# Fitting an antibody to a bacterial NTF2 family protein

A tryptophan sits on a helix of our target, a bacterial nuclear transport factor 2 (NTF2) family protein, amid a patch of aromatic and charged residues. The binder is an antibody Fv modelled against that patch. All structures and outcomes here are computed predictions, and none has been tested experimentally.

Target: MQTTRDLTAIGETVHTYFEGMHLGDTARLRQAFHPQAFLFGYFNDAFCHDSLDAWMREVESTPKPAENGEPFDMRIVATDVTGRVATVKVAALYLGLRFTDYLTLAQFGERWQIVNKAYHHD

Starting design: VH: QVQLVQSGAEVKKPGASVKVSCKASGYTFTYYYMHWVRQAPGQGLEWMGRIAPVNGKTKYAPRLQDRVTMTRDTSTSTVYMELSSLRSEDTAVYYCARDLYYNGLDYWGQGTTVTVSS VL: DVVMTQSPLSLPVTLGQPASISCKSSQSVDPGDSFSAPHWFQQRPGQSPRRLIYKVSNRASGVPDRFSGSGSGTDFTLKISRVEAEDVGVYYCMQRHDYAFTFGQGTRLEIK

Structure prediction before any mutation:
């Protein structure tokens, strides 16, 4: 029962993240992410590290996938929950690139928020 | 292979307008912003503005906001930059360059010389 | 308004010797903001600029490994370990702030 509720809540947070990415919607992204979250990853083989605020500014100045007619193609590959933390592997089409994300989530009261995103694209 | 091919040189009189084109090929046109940068003779590079080809939305440098207009035609993968009320100080080479995310103007057009003289 | 200040503006260098170009930003680049990290461009005589280094230290495709970039905060450096004749040209640093780009004044590298 608790694990089932946790998986549902995590899934809702991750789907809010998917919608935020596809729509270029910073309000949705800020709902899914903890304010102190960081993003780390590789874009065109260059290591990148960004605070949530820095990334939100970039999202606002980047072409929006939905507006560009990009198909919505984002899915959860795996979820692993231990107590009040979780890891979620994501496969996502974003800006014409195939990303793999590793999201780390933590529970704050009844809410699950993403505290870290590690990413790589094909 | 990515290419940005610009229209040919222009000679204009003060007060006229000029419209420069930039045709993109070798990538998905609507995923990348297109920027315009100019260079007066013997001078450095000056950012003029950018256009999002997907929807035509623009942002312009404040110094040029009243005189510059950028448009695009997605059916021909072409962006346009028009500068009105030309002055002699607008004599420059005008470049288009694309941008996405962390890339930072990774490909440039060959440049279009615009000469403004009486 | 971000201002990028390069030094020196003129850099005569002996062939085969190292060269170093400084770029200072009027705003500190936040370590947690890779989007505002500066880039370097090379403009050979009569040619369009080309991207040389992006995000401080990453070499663009086809750029020889004698070019390197470094820096943090307000201070960024482009280095050429051994200058070759083909390196003659003007070098620009550039920073994105929001949707806009700001260029340094340029550094003219010449073989003396």
């Amino acid at each position: 029962m608790q694990t089932t509720r946790d998986l549902t809540a995590i899934g809702e947070t991750v789907h809010t993240y998917f919608e935020g990415m596809h729509l270029g919607d910073t309000a949705r992204l800020r709902q899914a992410f903890h304010p102190q979250a960081f993003l780390f990853g590789y874009f065109n083989d260059a290591f990148c590290h960004d605070s949530l605020d820095a990334w939100m500014r970039e999202v606002e100045s980047t072409p929006k996938p939905a507006e560009n007619g990009e198909p919505f193609d984002m899915r959860i590959v795996a979820t692993d929950v231990t107590g009040r933390v979780a890891t979620v592997k994501v496969a996502a089409l974003y800006l014409g690139l195939r990303f793999t994300d590793y999201l780390t989530l933590a529970q704050f009261g009844e809410r699950w928020q993403i505290v870290n995103k590690a990413y790589h694209h094909d | 292979q990515v290419q940005l091919v610009q229209s040919g040189a222009e000679v204009k009189k003060p007060g006229a307008s000029v419209k420069v084109s930039c045709k993109a090929s070798g990538y998905t046109f609507t995923y990348y912003y297109m920027h315009w940068v100019r260079q007066a003779p013997g001078q450095g590079l000056e950012w003029m503005g950018r256009i999002a080809p997907v929807n035509g939305k623009t942002k312009y440098a404040p110094r040029l906001q009243d005189r510059v207009t950028m448009t695009r035609d997605t059916s021909t993968s072409t962006v346009y930059m028009e500068l009105s009320s030309l002055r002699s100080e607008d004599t420059a080479v005008y470049y288009c360059a694309r941008d996405l995310y962390y890339n930072g103007l990774d490909y440039w057009g060959q440049g279009t010389t615009v000469t403004v003289s009486s | 308004d971000v201002v990028m200040t390069q030094s020196p503006l003129s850099l005569p260098v002996t062939l085969g010797q190292p060269a170093s170009i400084s770029c200072k930003s009027s705003q500190s680049v936040d370590p947690g903001d890779s989007f505002s990290a500066p880039h370097w461009f090379q403009q050979r005589p009569g040619q369009s600029p080309r991207r040389l280094i992006y995000k401080v230290s990453n070499r663009a495709s086809g750029v020889p490994d004698r070019f390197s970039g470094s820096g943090s905060g307000t201070d960024f450096t482009l280095k050429i370990s051994r200058v070759e004749a083909e390196d003659v040209g003007v070098y620009y640093c550039m920073q994105r702030h929001d949707y806009a780009f700001t260029f340094g004044q340029g550094t003219r590298l010449e073989i003396k």

Binder residues carry H: for the heavy chain or L: for the light chain, while target residues have no prefix. Numbering runs sequentially along each chain rather than following an antibody scheme. Each step is compared with the working design, the best variant so far.

## Step 1: H:p.Leu100Ile

Does H:p.Leu100Ile make a better, worse or equivalent predicted binder?

Prediction: Equivalent.

H:Leu100, in CDR-H3, only grazes Thr62, Pro63 and Leu95. Isoleucine makes no lasting contact, and H:Tyr102 loses its hydrogen bond to Tyr119. These contacts appear to contribute little, and leucine stays.

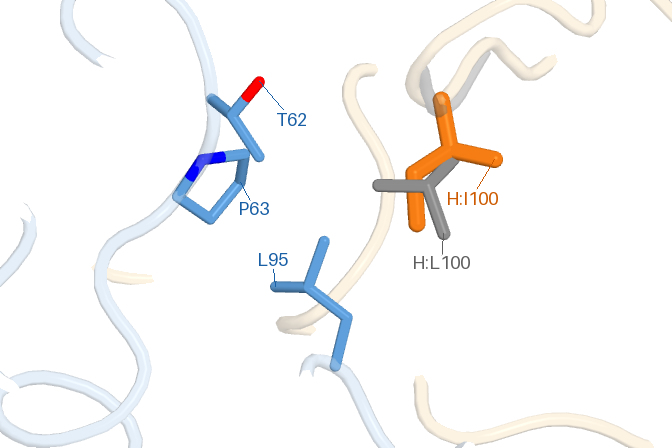
H:p.Leu100Ile, with the old side chain in gray, the new one in orange, and target residues Thr62, Pro63 and Leu95 in blue. Dashes in these pictures mark polar contacts in a single prediction; some don't hold up in repeat predictions, and the text doesn't count them.

## Step 2: H:p.Thr30Leu + L:p.Asp33Ser

How does H:p.Thr30Leu + L:p.Asp33Ser compare with the working design in predicted affinity?

Prediction: It falls far short.

H:Thr30, in CDR-H1, hydrogen-bonds to Asn68. L:Asp33, in CDR-L1, rests against Ala54 and forms a salt bridge with Arg57. The mutations remove a hydroxyl and a charge, and the variant cannot be placed reliably on the target. This step alone cannot divide the blame, and both are dropped.

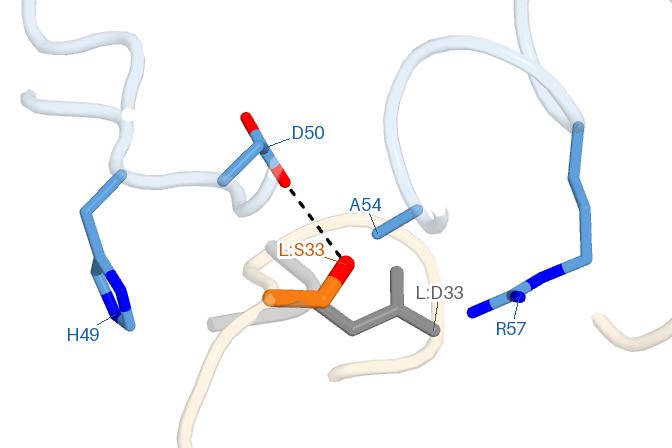
L:p.Asp33Ser with target residues His49, Asp50, Ala54 and Arg57.

## Step 3: L:p.Asp33Ser

Is L:p.Asp33Ser alone a gain or a loss for modelled binding?

Prediction: Seemingly a large loss.

Again no dependable binding arrangement emerges. Serine cannot replace the salt bridge to Arg57, which presumably outweighs any repulsion between L:Asp33 and the target's nearby Asp50. This mutation could account for step 2, leaving the effect of H:p.Thr30Leu unknown. Aspartate stays.

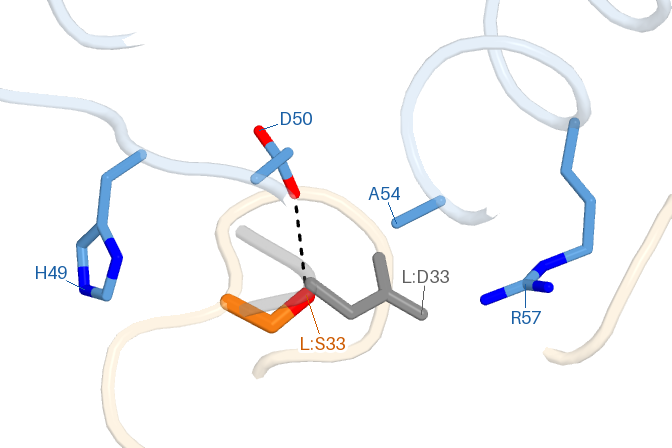
L:p.Asp33Ser beside the target's His49, Asp50, Ala54 and Arg57.

## Step 4: H:p.Tyr33Asn

Does H:p.Tyr33Asn give better predicted affinity than the working design has?

Prediction: Yes, better affinity.

H:Tyr33, in CDR-H1, lies against Ser61, Thr62 and Pro63, where a helix gives way to a loop. Asparagine preserves its hydrogen bond to the Ser61 backbone and its Pro63 contact, and H:Val54 now reaches Pro63 too. The smaller side chain may let the neighboring loop settle closer. The mutation is carried forward.

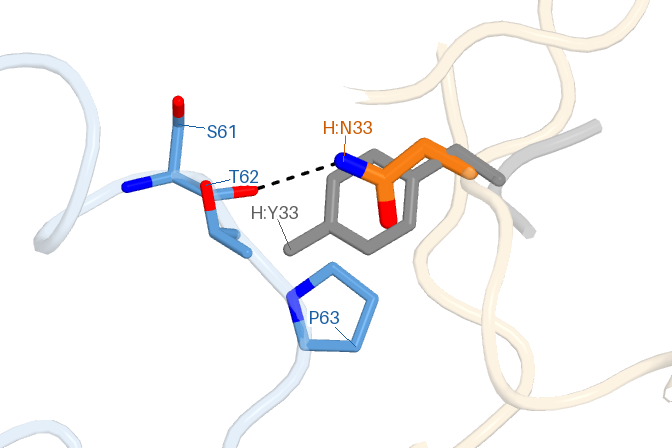
H:p.Tyr33Asn with target residues Ser61, Thr62 and Pro63.

## Step 5: H:p.Asn33Asp + L:p.Gly32Asn

Is H:p.Asn33Asp + L:p.Gly32Asn expected to reinforce the interaction?

Prediction: No, it is likely to undermine it severely.

H:Asp33 loses the Ser61 hydrogen bond and only brushes Ser61 and Pro63. In CDR-L1, L:Asn32 keeps its backbone bond with Ser51 and adds contact with Phe38. H:Tyr101 meanwhile gains Pro63 but lets go of Trp55 and Glu58. Aspartate's inability to donate a side-chain hydrogen bond may be the problem, though neither mutation is tested alone. Both are discarded.

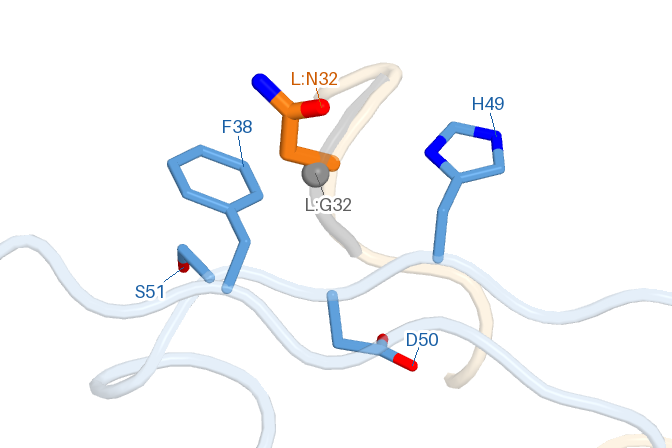
L:p.Gly32Asn with target residues Phe38, His49, Asp50 and Ser51.

## Step 6: H:p.Tyr101Met

Is modelled binding weaker or stronger with H:p.Tyr101Met?

Prediction: Neither.

H:Tyr101, in CDR-H3, nestles among Phe43, Glu58, Thr62, Tyr94 and Leu95 and hydrogen-bonds to Trp55 and Tyr94. Methionine retains only the Phe43 and Leu95 contacts and the bond from its backbone to Glu58. Hydrophobic contact seems sufficient here, but with no gain, the working design is unchanged.

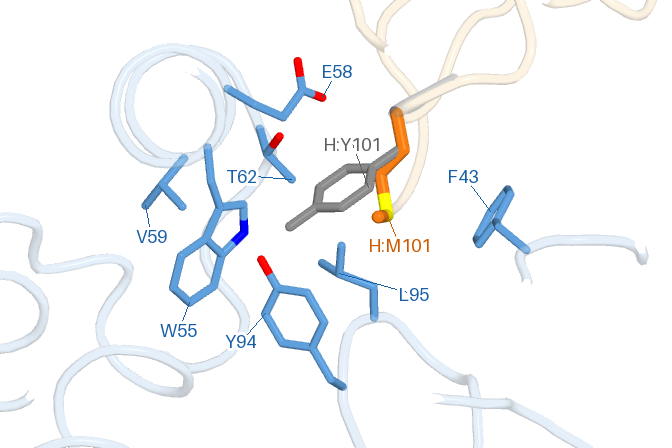
H:p.Tyr101Met with target residues including Phe43, Trp55, Glu58, Tyr94 and Leu95.

## Step 7: H:p.Arg50Thr + H:p.Tyr101Leu

Is the predicted binder better, worse or equivalent with H:p.Arg50Thr + H:p.Tyr101Leu?

Prediction: Equivalent.

H:Arg50, in CDR-H2, scarcely reaches Ser61, and threonine makes no stable contact. H:Leu101 still meets Phe43 and Leu95 without any of tyrosine's hydrogen bonds, again suggesting a mainly hydrophobic role. L:Phe35 slips away from Ala54. Neither mutation is kept.

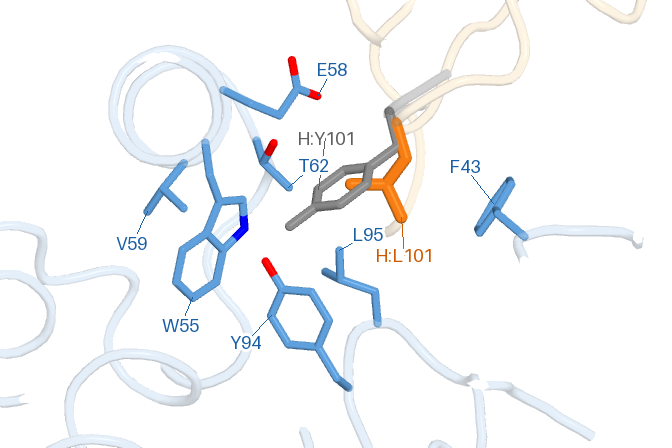
H:p.Tyr101Leu with target residues including Phe43, Trp55, Tyr94 and Leu95.

## Step 8: L:p.Tyr54Ser

How does the computed affinity of L:p.Tyr54Ser compare with that of the working design?

Prediction: It matches closely.

The framework residue L:Tyr54 touches Ala46 and hydrogen-bonds to the Asn44 backbone. The shorter serine does neither, and L:Lys55 loses its bond to the Phe47 backbone. These contacts look dispensable, though tyrosine stays.

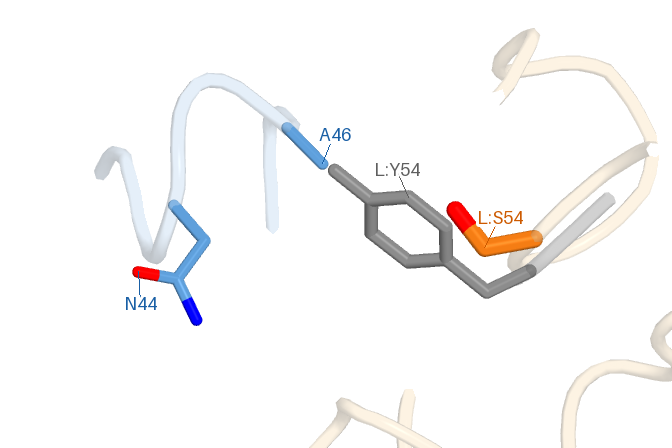
L:p.Tyr54Ser with target residues Asn44 and Ala46.

## Step 9: H:p.Arg50Tyr

Does predicted binding gain or lose from H:p.Arg50Tyr?

Prediction: Seemingly neither; a wash.

Tyrosine, like arginine, only skims Ser61, so the ring apparently adds nothing useful. The backbone of H:Tyr101 loses its bond to Glu58 at no evident cost. Arginine remains.

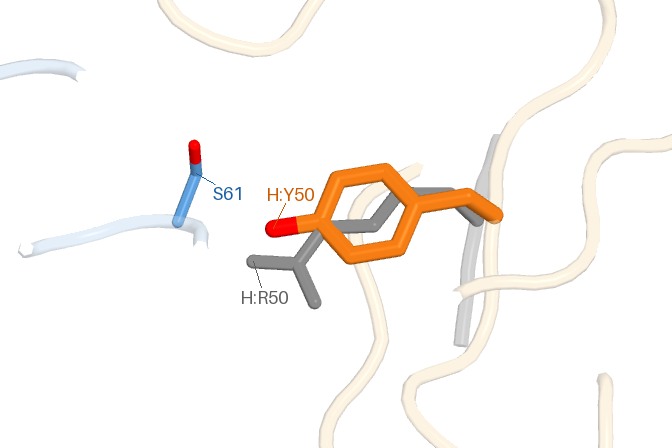
H:p.Arg50Tyr with target residue Ser61.

## Step 10: H:p.Ala52Ile + H:p.Tyr101Met

Does H:p.Ala52Ile + H:p.Tyr101Met improve predicted affinity?

Prediction: Yes, affinity is better.

H:Ala52, in CDR-H2, has no consistent contact, whereas the larger isoleucine presses against Ser61 and Pro63. H:Met101 keeps only Phe43 among tyrosine's partners, and H:Lys57 comes near the like-charged Lys64. Because methionine alone is neutral in step 6, isoleucine's new packing is the likely source of the gain, although the two could cooperate. Both join the working design.

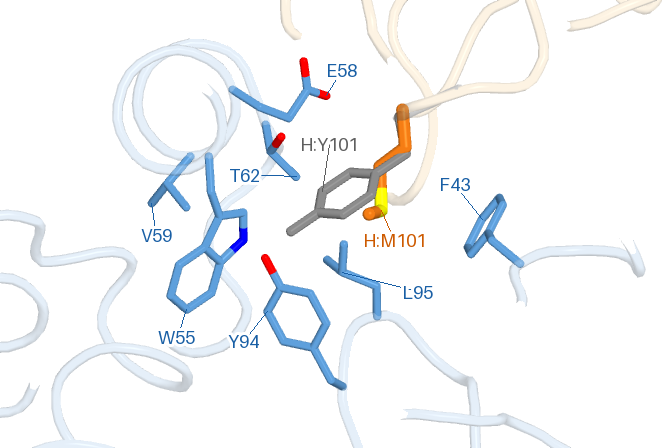
H:p.Tyr101Met among target residues including Phe43, Trp55, Thr62 and Leu95.

## Step 11: H:p.Asn103Ser

Is H:p.Asn103Ser likely to reinforce the modelled interaction?

Prediction: No, it likely leaves it as is.

H:Asn103, in CDR-H3, hydrogen-bonds to Asn44 in a target loop, and serine gives up that contact. Water may satisfy these polar groups about as well as they satisfy each other. Asparagine stays.

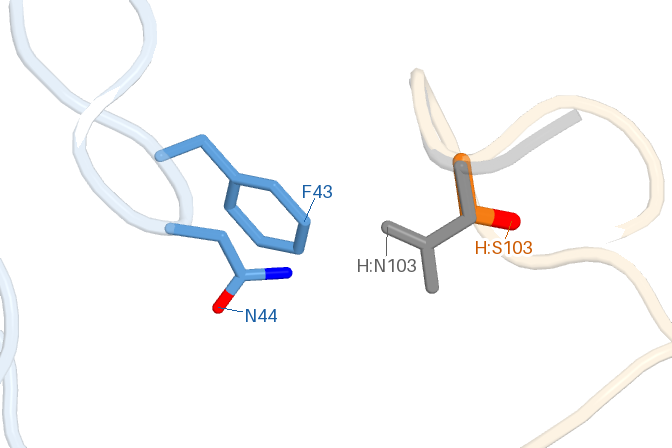
H:p.Asn103Ser with target residues Phe43 and Asn44.

## Step 12: L:p.Pro31Gln

Weaker or stronger: what binding is expected with L:p.Pro31Gln?

Prediction: Neither.

The backbone of L:Pro31, in CDR-L1, hydrogen-bonds to His49, which glutamine merely brushes. Neither that bond nor proline's rigidity seems essential. The mutation is not adopted.

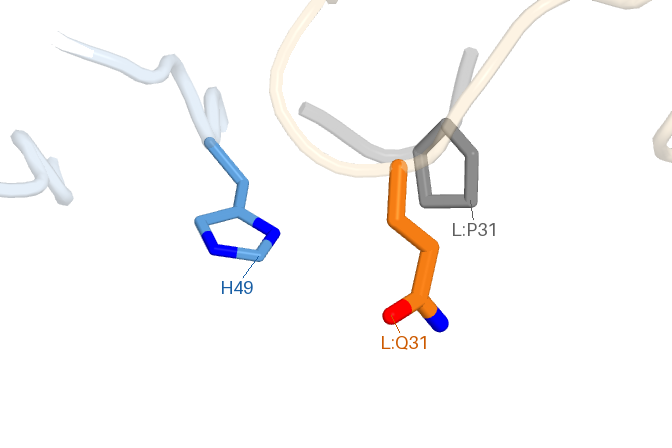
L:p.Pro31Gln with target residue His49.

## Step 13: L:p.Asp33Glu

Should we expect a better, worse or equivalent binder from L:p.Asp33Glu?

Prediction: Equivalent.

Glutamate keeps the Arg57 salt bridge while losing both the Ala54 contact and the close approach to Asp50. The backbone of L:Phe35 gains a bond to Asp50. Set beside serine in step 3, this suggests that negative charge matters more than side-chain length. Aspartate is retained.

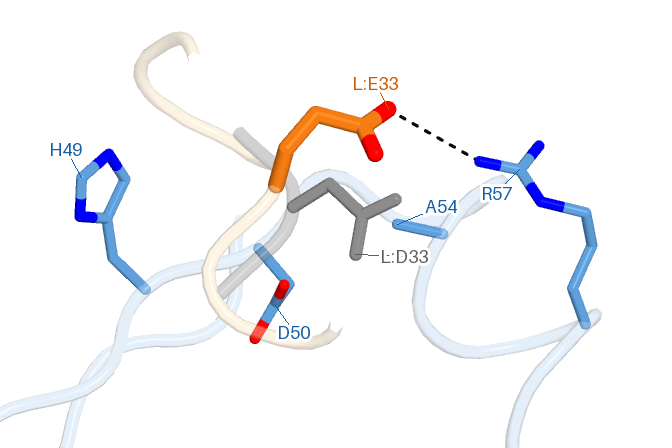
L:p.Asp33Glu with target residues His49, Asp50, Ala54 and Arg57.

## Step 14: L:p.Gly32Tyr

How does L:p.Gly32Tyr measure up in predicted affinity?

Prediction: It outperforms the working design.

L:Gly32 holds Ser51 through backbone alone. Tyrosine preserves the backbone-to-backbone bond and lays its ring against Phe38 and His49 on the target's strands, plausibly burying more surface. Elsewhere, H:Asn103 gains packing with Phe43 and Asn44, and L:Ser34 gains a bond to Asp50, while H:Tyr102 releases Phe43, Cys48 and Asp50. That rearrangement may also contribute. The mutation is carried forward.

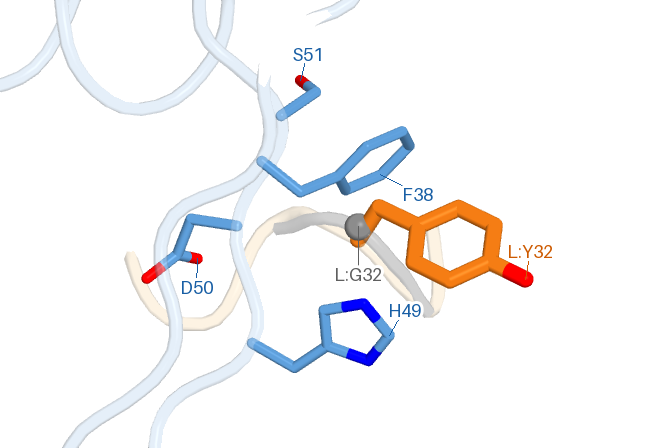
L:p.Gly32Tyr with target residues Phe38, His49, Asp50 and Ser51.

## Step 15: H:p.Arg50Leu + L:p.Pro31Ala

Is H:p.Arg50Leu + L:p.Pro31Ala a gain or a loss for computed binding?

Prediction: Seemingly a loss.

H:Arg50 now hydrogen-bonds to Ser61, and leucine forfeits that contact. L:Ala31 grazes His49 as proline does. New contacts from H:Met101 to Leu95 and L:Tyr32 to Asp50 do not compensate. Arginine may matter more than in steps 7 and 9, where it has no such bond to lose, but alanine could share the blame. Both mutations are dropped.

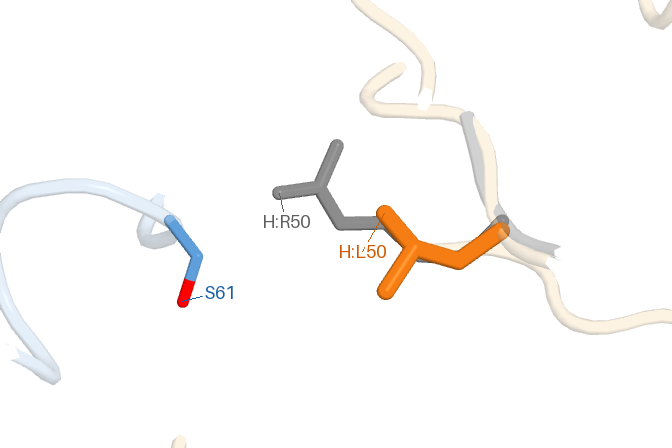
H:p.Arg50Leu with target residue Ser61.

## Step 16: L:p.Arg96Phe

Does L:p.Arg96Phe give better predicted affinity?

Prediction: No, poorer affinity.

L:Arg96, in CDR-L3, forms a salt bridge with Glu58, while phenylalanine finds no steady partner. H:Asn33 also loses Pro63 and H:Arg50 its Ser61 bond, although H:Leu100 gains Phe43 and H:Tyr102 gains Glu58 and Ser61. The charge pair probably helps seat the binder against this helix. Arginine stays.

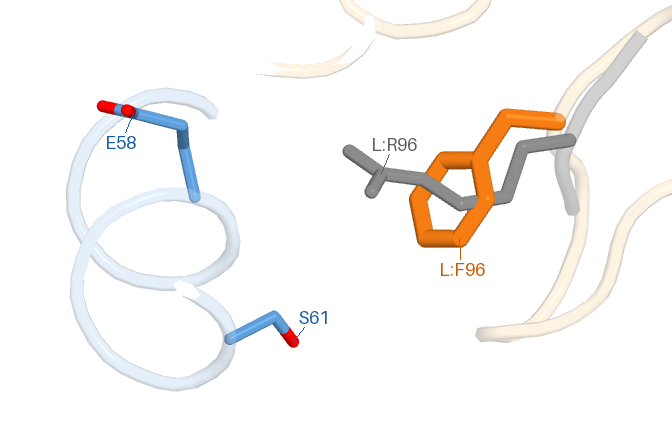
L:p.Arg96Phe with target residues Glu58 and Ser61.

## The resulting design

The best design combines H:p.Tyr33Asn + H:p.Ala52Ile + H:p.Tyr101Met + L:p.Gly32Tyr. It ranks far above the start in the predictions, and its interface is modelled with confidence.

Final design: VH: QVQLVQSGAEVKKPGASVKVSCKASGYTFTYYNMHWVRQAPGQGLEWMGRIIPVNGKTKYAPRLQDRVTMTRDTSTSTVYMELSSLRSEDTAVYYCARDLMYNGLDYWGQGTTVTVSS VL: DVVMTQSPLSLPVTLGQPASISCKSSQSVDPYDSFSAPHWFQQRPGQSPRRLIYKVSNRASGVPDRFSGSGSGTDFTLKISRVEAEDVGVYYCMQRHDYAFTFGQGTRLEIK

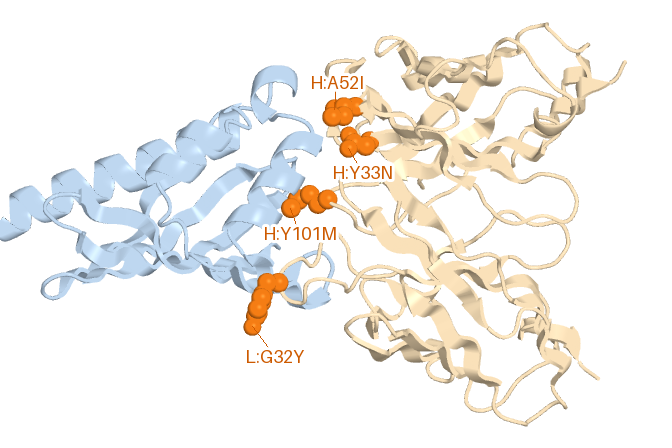
The whole final complex, with the target in pale blue, the binder in pale orange and side chains that differ from the start as orange spheres.

## What this target wants

The predictions favor complementary charges along the helix that carries Trp55: aspartate or glutamate at L:33 facing Arg57, and arginine at L:96 facing Glu58.

Around Ser61 and Pro63, they favor a compact hydrogen-bond donor, H:Asn33, beside the branched hydrophobic side chains of H:Ile52 and H:Val54. On the strands, they favor an aromatic ring at L:32 that covers Phe38 and His49 while its backbone pairs with Ser51. Against Phe43, H:101 appears to need only a sizeable hydrophobic side chain, since tyrosine, methionine and leucine all serve. The side-chain contacts of L:Tyr54 and H:Asn103 can each be lost at little predicted cost.

Above all, the predictions argue against removing either salt bridge. More tentatively, because the evidence comes from paired mutations, they disfavor an acid at H:33 and replacing H:Arg50 once it bonds to Ser61.